The target, a PadR family transcriptional regulator from Actinomycetes: MEDDELSLTAYAVLGVLSMNGELLTAGEIKQRATYALRFFWGSPAVSHIRRELQRMLALGLVEEHEIPLGGVRRAQAYQTTGPGERRLRDWVAQDAADDAVVIRNPLLLRIFLGRAIPAEDVLKIIDRRLRQVGADLAEVLQGRRRGDAMGLTPHPDRRFSAAVSDYTIRQLYFDQANLQQLRDTVAAFDAPPPPGNPPFRLKEPPVTR

The starting design, a 76-residue minibinder: RRFFLRYINLDDFDLDDDDDDADARRARRLLRRLEDGDEDDDLEIINEMQRLADSTDNFVVRRALRLVVNLYFFFF

Structure prediction before any mutation:
């Protein structure tokens, strides 16, 4: 099989299917991926999910079935196969030494380029993000409280996702604190400069990669 | 807030009149209780959904209930 390496999106789809005991439509896979993976993976577009499902169907890693949804509605739904589960297991077990973490943070890019607009407008951007991070944190904490109240956290099938959720909660707290400090810094830009000294020249970065 | 309900296909519980299944009616009531109710009741409601999913002969109802339970189980 010369071209059987799956994309990372395909493995995320297999993971969602493997975790669910029922057939899922592409839209339902999208819903699961959006909630479960958004803080470390992102949410793939439905069109991307459909493309990966078609590729995996051709490789025998998933099955496609037409199912009733209610009333007269019918849809194509998917589940993993034995080979699909085996492929997922093998991928999870691979040495991840080459899995580089790539951070793409459009908000920070906008603030990095903040000289293009008035500083008060940069503050509004930061404030909007602070509200969003606060809402995300409240949502994750609420979900964790519900899982704890139901006794789900120690469950063997859930312990890995709970550990990643704990990691995510700590990251959200750090994001909140970092954004607040950034806001304070930008807010101080309107302070009068200290008397006396001419503008300083920034030193060139010492590191070239 | 009930953010996880945004990830449930409510149309699966809205069967036409010719499909007046007692299990479908009970599933709709359970989902409404989950949407509108106190979070302290969630465990009882989810357990009832699981029991109904395990007993029903209605494929659409069973699948819909298990999707709710699985979403709740895997993400909370």
């Amino acid at each position: 099989m010369e071209d059987d390496e799956l994309s990372l999106t395909a493995y995320a789809v297999l993971g969602v299917l493997s975790m669910n005991g029922e057939l899922l439509t592409a839209g339902e896979i999208k819903q699961r991926a959006t909630y479960a993976l958004r803080f470390f993976w992102g949410s793939p577009a439905v069109s991307h999910i459909r493309r990966e499902l078609q590729r995996m169907l051709a490789l025998g890693l998933v099955e496609e079935h037409e199912i009733p949804l209610g009333g007269v509605r019918r849809a194509q739904a998917y589940q993993t196969t034995g080979p699909g589960e085996r492929r997922l297991r093998d991928w999870v077990a691979q040495d991840a030494a080459d899995d580089a973490v790539v951070i793409r943070n459009p908000l920070l890019l906008r603030i990095f380029l903040g000289r293009a607009i008035p500083a008060e407008d940069v503050l509004k951007i930061i404030d909007r993000r602070l509200r969003q991070v606060g809402a995300d944190l409240a949502e994750v904490l609420q979900g964790r409280r519900r899982g704890d109240a139901m006794g789900l956290t120690p469950h063997p099938d859930r312990r890995f996702s709970a550990a990643v959720s704990d990691y995510t909660i700590r990251q959200l707290y750090f994001d909140q604190a970092n954004l607040q400090q950034l806001r304070d810094t930008v807010a101080a830009f309107d302070a009068p400069p200290p008397p006396g000294n001419p503008p300083f020249r920034l030193k060139e970065p010492p590191v070239t990669r | 807030r009930r953010f996880f309900l945004r990830y449930i296909n409510l149309d699966d519980f809205d069967l036409d009149d010719d499909d007046d299944d007692a299990d479908a009616r009970r599933a709709r009531r359970l989902l409404r209780r989950l949407e509108d109710g106190d979070e302290d009741d969630d465990l009882e409601i989810i357990n009832e959904m699981q029991r109904l999913a395990d007993s029903t002969d209605n494929f659409v109802v069973r699948r819909a209930l298990r999707l709710v339970v699985n979403l709740y189980f895997f993400f909370f």

The site spans two helical stretches of the target, one around Arg32 and Tyr35, the other from Glu139 to Met150, plus a strand carrying Ile67 and Leu69. The binder meets it mainly with helices 1, 3 and 4 and a phenylalanine-rich tail. All structures and binding outcomes here are computed, not measured.

## Candidate 1

With p.Leu43Phe, p.Arg63Glu, p.Phe75Ile and p.Phe76Asp, the binder is predicted to rank far below the starting design. No reliable pose emerges. Plausibly, Glu63 repels target Glu28, formerly a salt-bridge partner, and Asp76 is costly to bury where a ring lay against target Gly143 and Gly147.

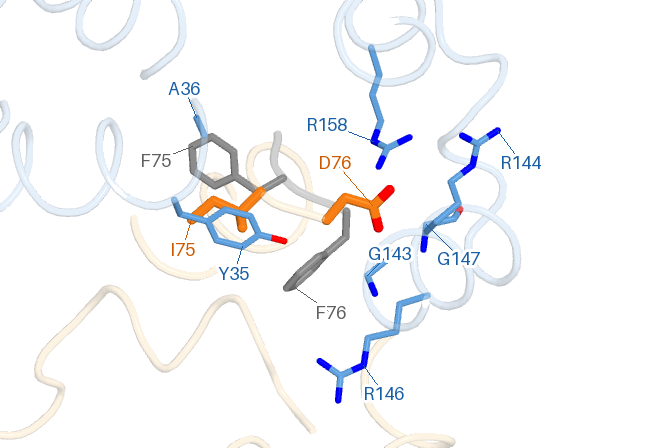
Substitutions p.Phe76Asp and p.Phe75Ile on the earlier pose, old side chains gray and new orange, with target residues including Tyr35 and Gly143 in blue. Dashes in these pictures mark polar contacts in a single prediction; a bond that most other predictions lack is treated as absent in the text.

## Candidate 2

With p.Leu67Glu, p.Tyr72Leu and p.Phe76Ser in place, the modelled binder underperforms the starting design. Its pose is uncertain, but losing two rings probably costs packing, including Tyr72's against target Arg146 and Met150.

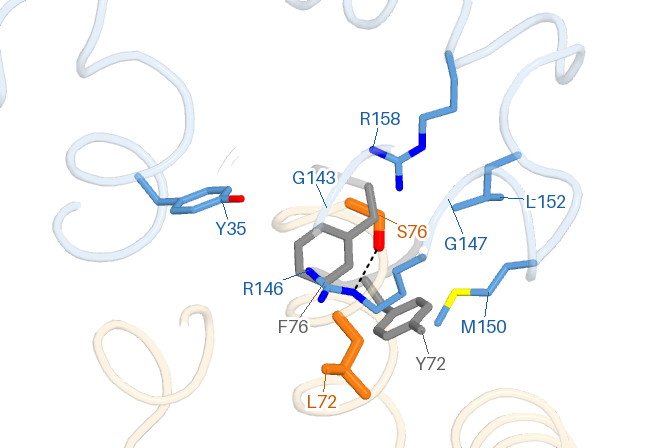
Substitutions p.Phe76Ser and p.Tyr72Leu near target Gly143, Arg146 and Met150.

## Candidate 3

The binder takes p.Glu39Tyr, p.Arg63Asn, p.Phe73Leu and p.Phe75Tyr, and predicted binding declines. The pose shifts, and two salt bridges disappear, Glu39 to target Arg146 and Arg63 to target Glu28, which may outweigh helix 1's new contacts.

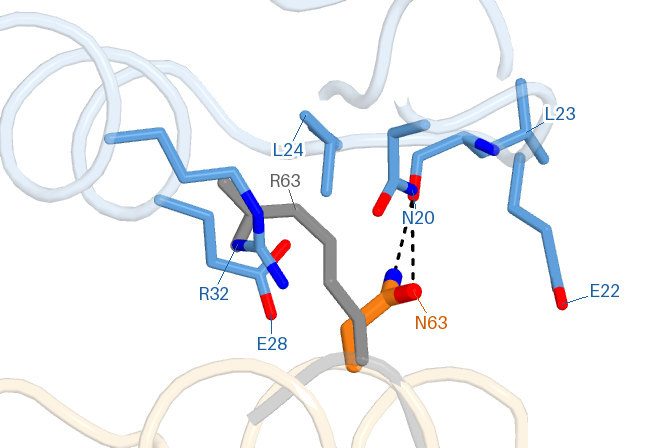
Substitution p.Arg63Asn in the new pose, near target Leu23, Glu28 and Arg32.

## Candidate 4

Following p.Asp12Ala and p.Glu48Arg, the binder is expected to bind about as tightly as the starting design, which stays. Loop residue 12 gives up its salt bridge to target Arg73, apparently dispensable here, while position 48 remains off the interface.

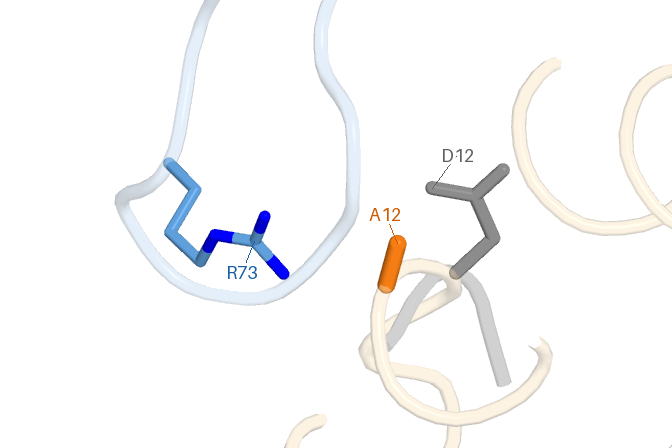
Substitution p.Asp12Ala in the new pose, beside target Arg73.

## Candidate 5

Swapping in p.Asp20Gly and p.Asn47Arg gives a stronger predicted binder, now the working design. Neither position, in a loop and helix 3 respectively, steadily touches the target. Elsewhere, Phe3 and Tyr72 gain backbone hydrogen bonds while salt bridges to target Arg146 lapse, so the contacts offer no clear explanation.

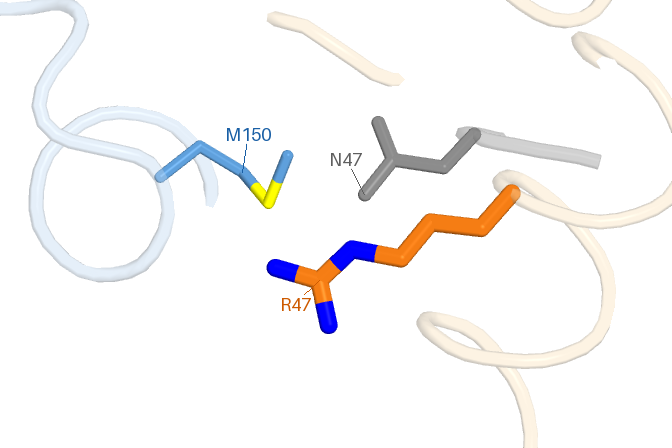
Substitution p.Asn47Arg with target Met150.

## Candidate 6

The variant with p.Phe3Ile, p.Leu10Phe, p.Leu43Phe and p.Arg47Gln is predicted to bind worse. In helix 1, Phe3 covered target Ala138, Glu139 and Gln142; isoleucine reaches only Glu139. Phe43 still meets target Met150, so the smaller residue 3 or the loss of Arg47 may be responsible.

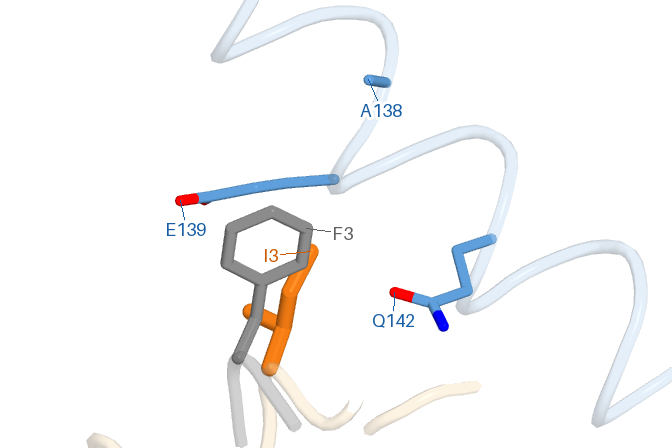
Substitution p.Phe3Ile beside target Ala138, Glu139 and Gln142.

## Candidate 7

With p.Leu43Val, p.Leu71Met, p.Phe74Met and p.Phe76Ile, the binder is predicted to rank above the working design, and replaces it. Positions 43 and 71 keep their partners. In the tail, Met74 extends beyond target Tyr35 to Met19, Asn20 and Arg32, while Ile76 leaves target Ala36 for Tyr35, Phe39, Glu139 and Val140. Both gain backbone hydrogen bonds, suggesting that slimmer hydrophobic side chains seat the tail better.

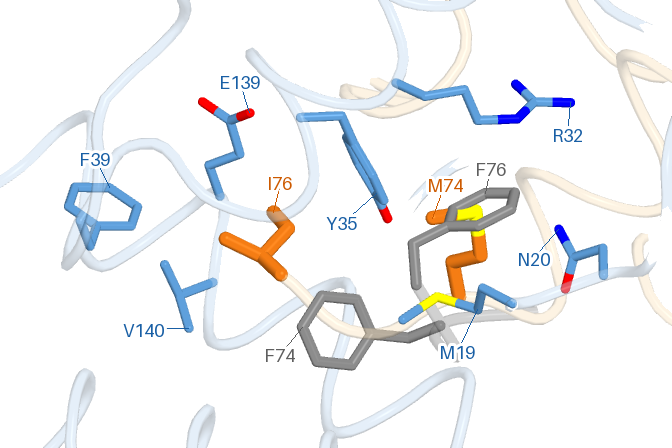
Substitutions p.Phe76Ile and p.Phe74Met in the new pose, among target Met19, Tyr35 and Phe39.

## Candidate 8

With p.Arg1Ala, p.Asn70Tyr and p.Met74Tyr in place, the modelled binder falls far short of the working design. Asn70, in helix 4, lay against target Asn20 and hydrogen-bonded to target Glu22; tyrosine turns to target Arg32 instead. Residue 74 loses its backbone hydrogen bond with target Arg146. Both rings may be too bulky.

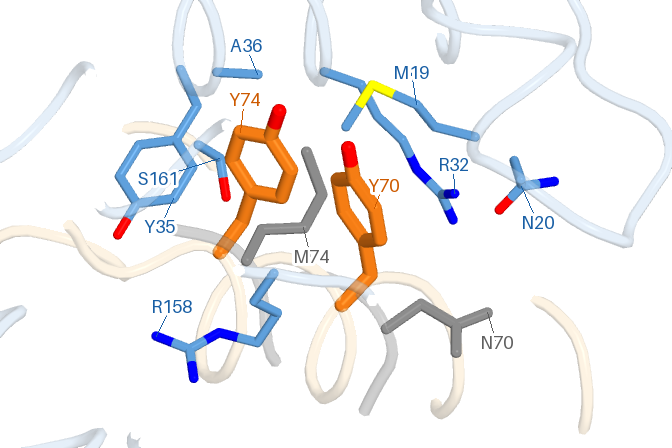
Substitutions p.Met74Tyr and p.Asn70Tyr near target Met19, Asn20 and Arg32.

## Candidate 9

Helix 1 takes p.Phe4Ala and p.Tyr7Arg, and the computed outcome is a decline. Alanine cannot reach target Tyr35 and Arg146 as Phe4 did. Arg7 loses tyrosine's hydrogen bonds to target Arg38 and Glu139, and its charge probably repels that arginine.

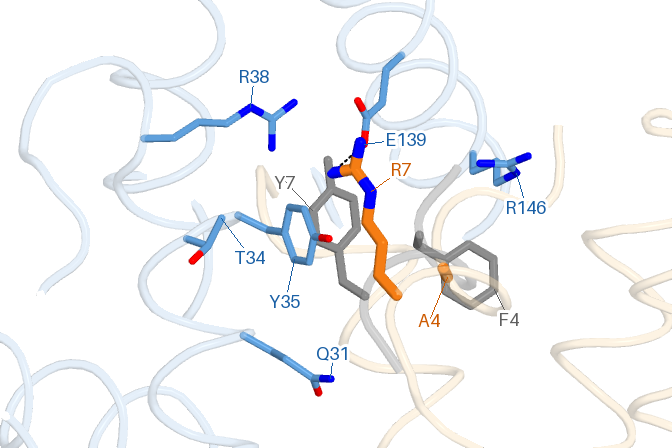
Substitutions p.Tyr7Arg and p.Phe4Ala near target Tyr35, Arg38 and Arg146.

## Candidate 10

Following p.Ile8Glu, p.Arg63Tyr and p.Asn70Gln, the binder is expected to bind far less tightly. Position 8 stays peripheral. Tyr63 offers target Glu28 a hydrogen bond in place of a salt bridge, and Gln70 abandons target Asn20 and Glu22 for Arg32. Even one extra methylene may be too much there.

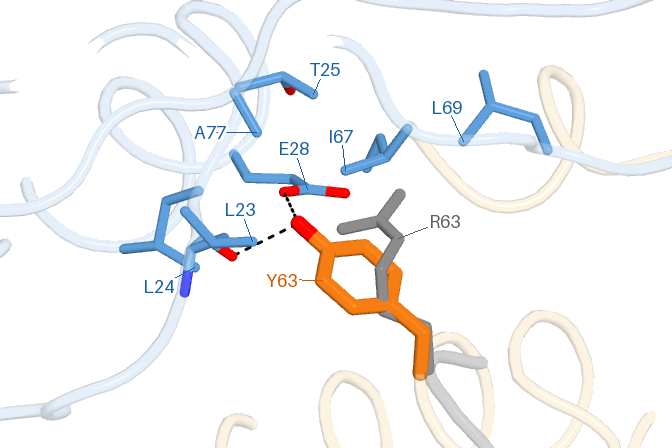
Substitution p.Arg63Tyr among target Leu23, Glu28 and Ile67.

## Candidate 11

Swapping in p.Arg2His, p.Phe4Asp, p.Ile8Lys and p.Arg63Ile leaves a much weaker predicted binder that cannot be placed reliably. Likely causes are the loss of Phe4's ring against target Tyr35 and Arg146, and of Arg63's charge beside target Glu28.

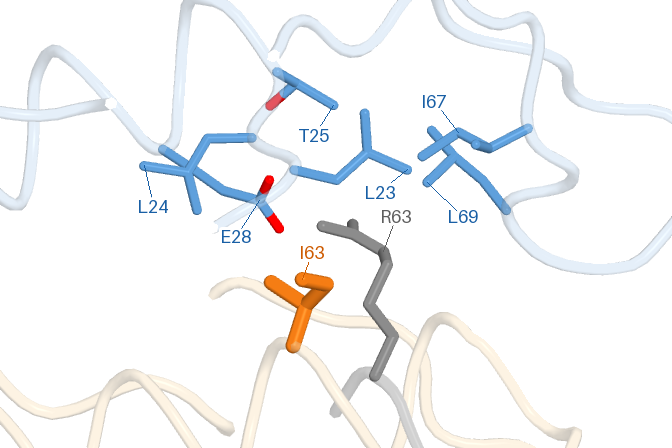
Substitution p.Arg63Ile with target Leu23, Glu28 and Ile67.

## Candidate 12

The variant with p.Leu34Phe, p.Met74Leu and p.Ile76Phe is predicted to bind worse. Position 34 lies off the interface, and Leu74 keeps much of methionine's packing but loses its backbone bonds to target Tyr35 and Arg146. Phe76 moves toward target Gly143 and Gly147, suggesting that a ring fits isoleucine's hydrophobic niche poorly.

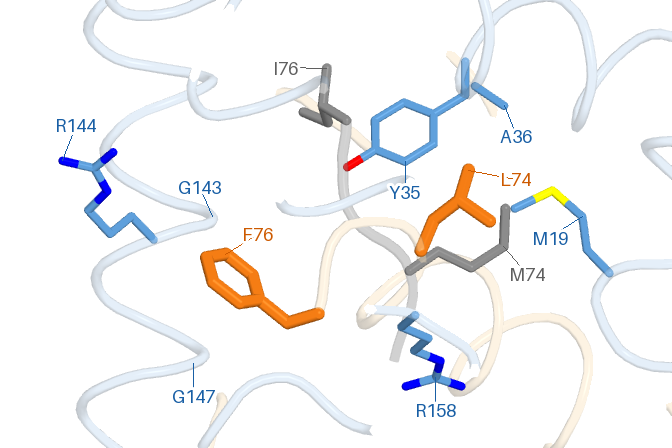
Substitutions p.Met74Leu and p.Ile76Phe near target Met19, Tyr35 and Gly143.

## Candidate 13

With p.Phe3Pro, p.Arg26Glu and p.Phe73Met, the binder ranks higher in predicted binding and becomes the working design. Pro3 still touches target Glu139 and Gln142, and proline often suits a helix's first turn. Met73 preserves the contacts with target Met150, Leu152 and Arg158; Glu26 has no lasting partner. The benefit may be indirect: Glu39 now pairs with target Arg145, and Ile76 gains backbone hydrogen bonds with target Tyr35 and Arg38.

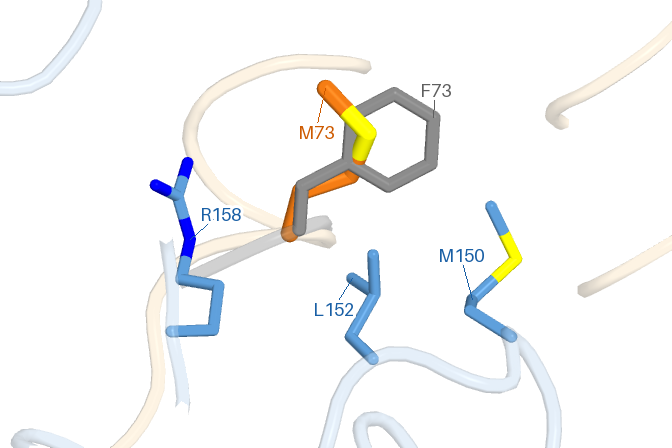
Substitution p.Phe73Met beside target Met150, Leu152 and Arg158.

## Candidate 14

With p.Asp12Ala, p.Asp16Ser and p.Ala22Pro in place, the modelled binder underperforms the working design. Residue 12 loses a backbone hydrogen bond with target Arg73; the other two lie off the interface. Ala12 was tolerated in candidate 4, so the cause is unclear.

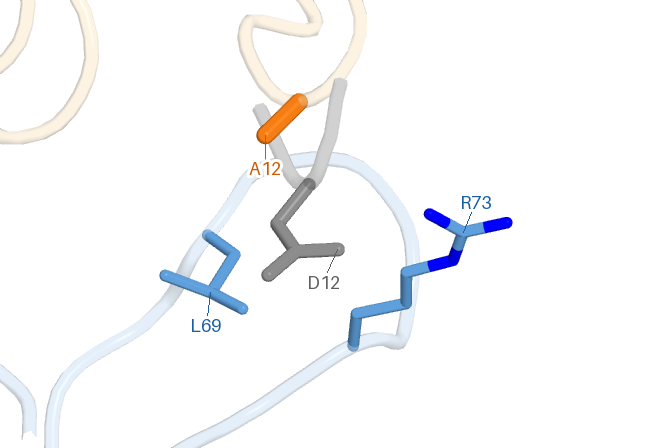
Substitution p.Asp12Ala near target Leu69 and Arg73.

## Candidate 15

The substitutions are p.Phe4Glu, p.Arg6Ser, p.Glu39Gln and p.Asn70Ala, and the computed outcome is a steep decline. Glu4 gains a salt bridge to target Arg146, but those from Arg6 to target Glu139 and Glu39 to target Arg145 vanish. Ala70 also drops the hydrogen bond to target Glu22. One new ion pair apparently cannot compensate.

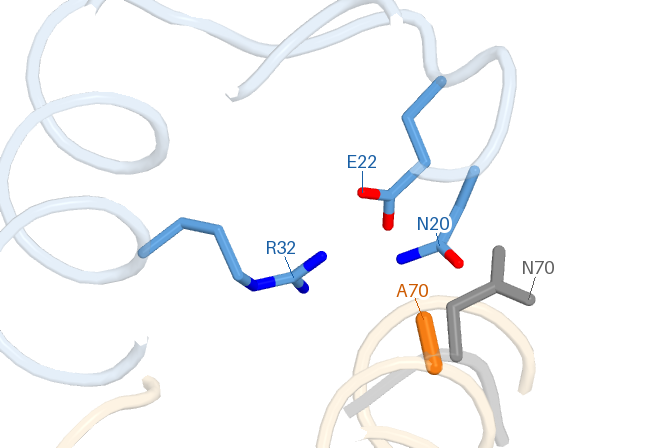
Substitution p.Asn70Ala near target Asn20, Glu22 and Arg32.

## Candidate 16

Following p.Arg6Gln, p.Asp12Asn, p.Glu39Tyr and p.Ile76Lys, binding is expected to be far weaker. The same two salt bridges go, although Asn12 still holds target Arg73. Residue 76 leaves target Tyr35, Phe40 and Val164 for Gly147 and Leu152, presumably because lysine's charge is unwelcome in that hydrophobic niche.

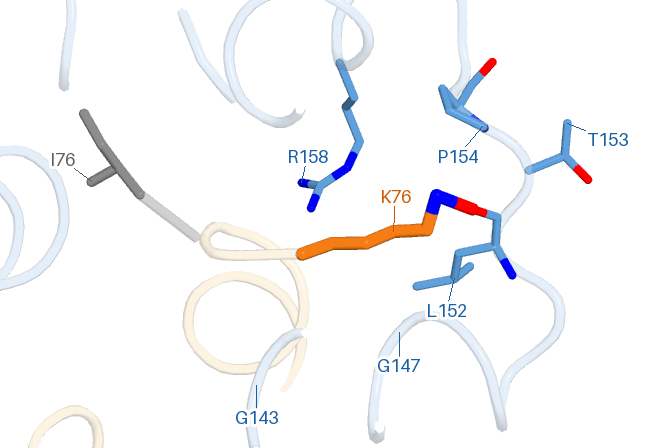
Substitution p.Ile76Lys in the new pose, near target Gly147 and Leu152.

## Candidate 17

Swapping in p.Leu15Phe, p.Ala22Pro and p.Asn58Glu leaves an about equally good predicted binder, and the working design stays. None of the three steadily engages the target. Binder Asp11, Asp12 and Asp14 lose backbone hydrogen bonds with target Arg73 and Leu69, suggesting that this loop contributes little.

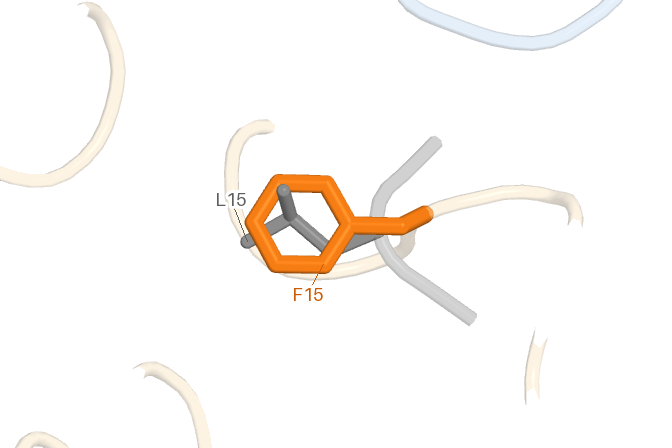
Substitution p.Leu15Phe, with no target residue near enough to draw.

## What the target wants

The best design is candidate 13, which also carries the substitutions of candidates 5 and 7 and ranks far above the start in predicted binding, with a confidently modelled interface.

Its sequence: RRPFLRYINLDDFDLDDDDGDADAREARRLLRRLEDGDEDDDVEIIREMQRLADSTDNFVVRRALRLVVNMYMMFI

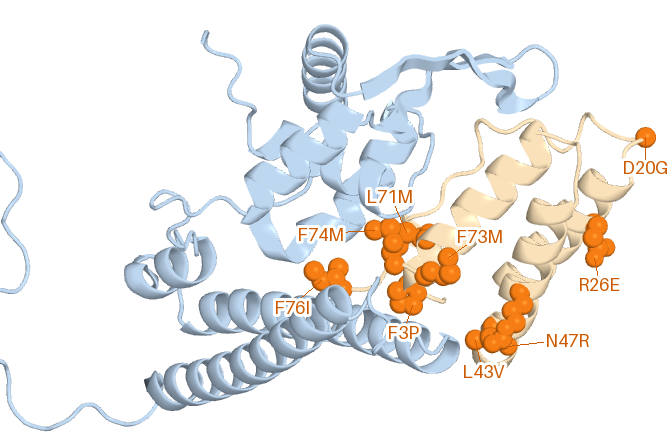
The final complex, target pale blue and binder pale orange, with side chains changed from the start as orange spheres.

Substitutions always came in groups, so preferences at single positions are inferences. The predictions favor a hydrophobic C-terminal segment with flexible or branched side chains: Met73 against target Met150 and Leu152, Met74 against target Met19 and Tyr35, and Ile76 among target Tyr35, Phe40 and Val164. Rings remain at binder positions 72 and 75, and in helix 1, where Phe4 meets target Arg146 and Tyr7 meets target Tyr35.

Around this core, they favor matched polar partners: Arg63 with target Glu28, compact Asn70 with target Glu22, Arg6 with target Glu139, and Glu39 with target Arg145. Every candidate replacing any of these four ranked lower. The predictions also argue against polar, charged or aromatic residues at binder position 76, a ring at 74, small or acidic residues at 4, and positive charge at 7.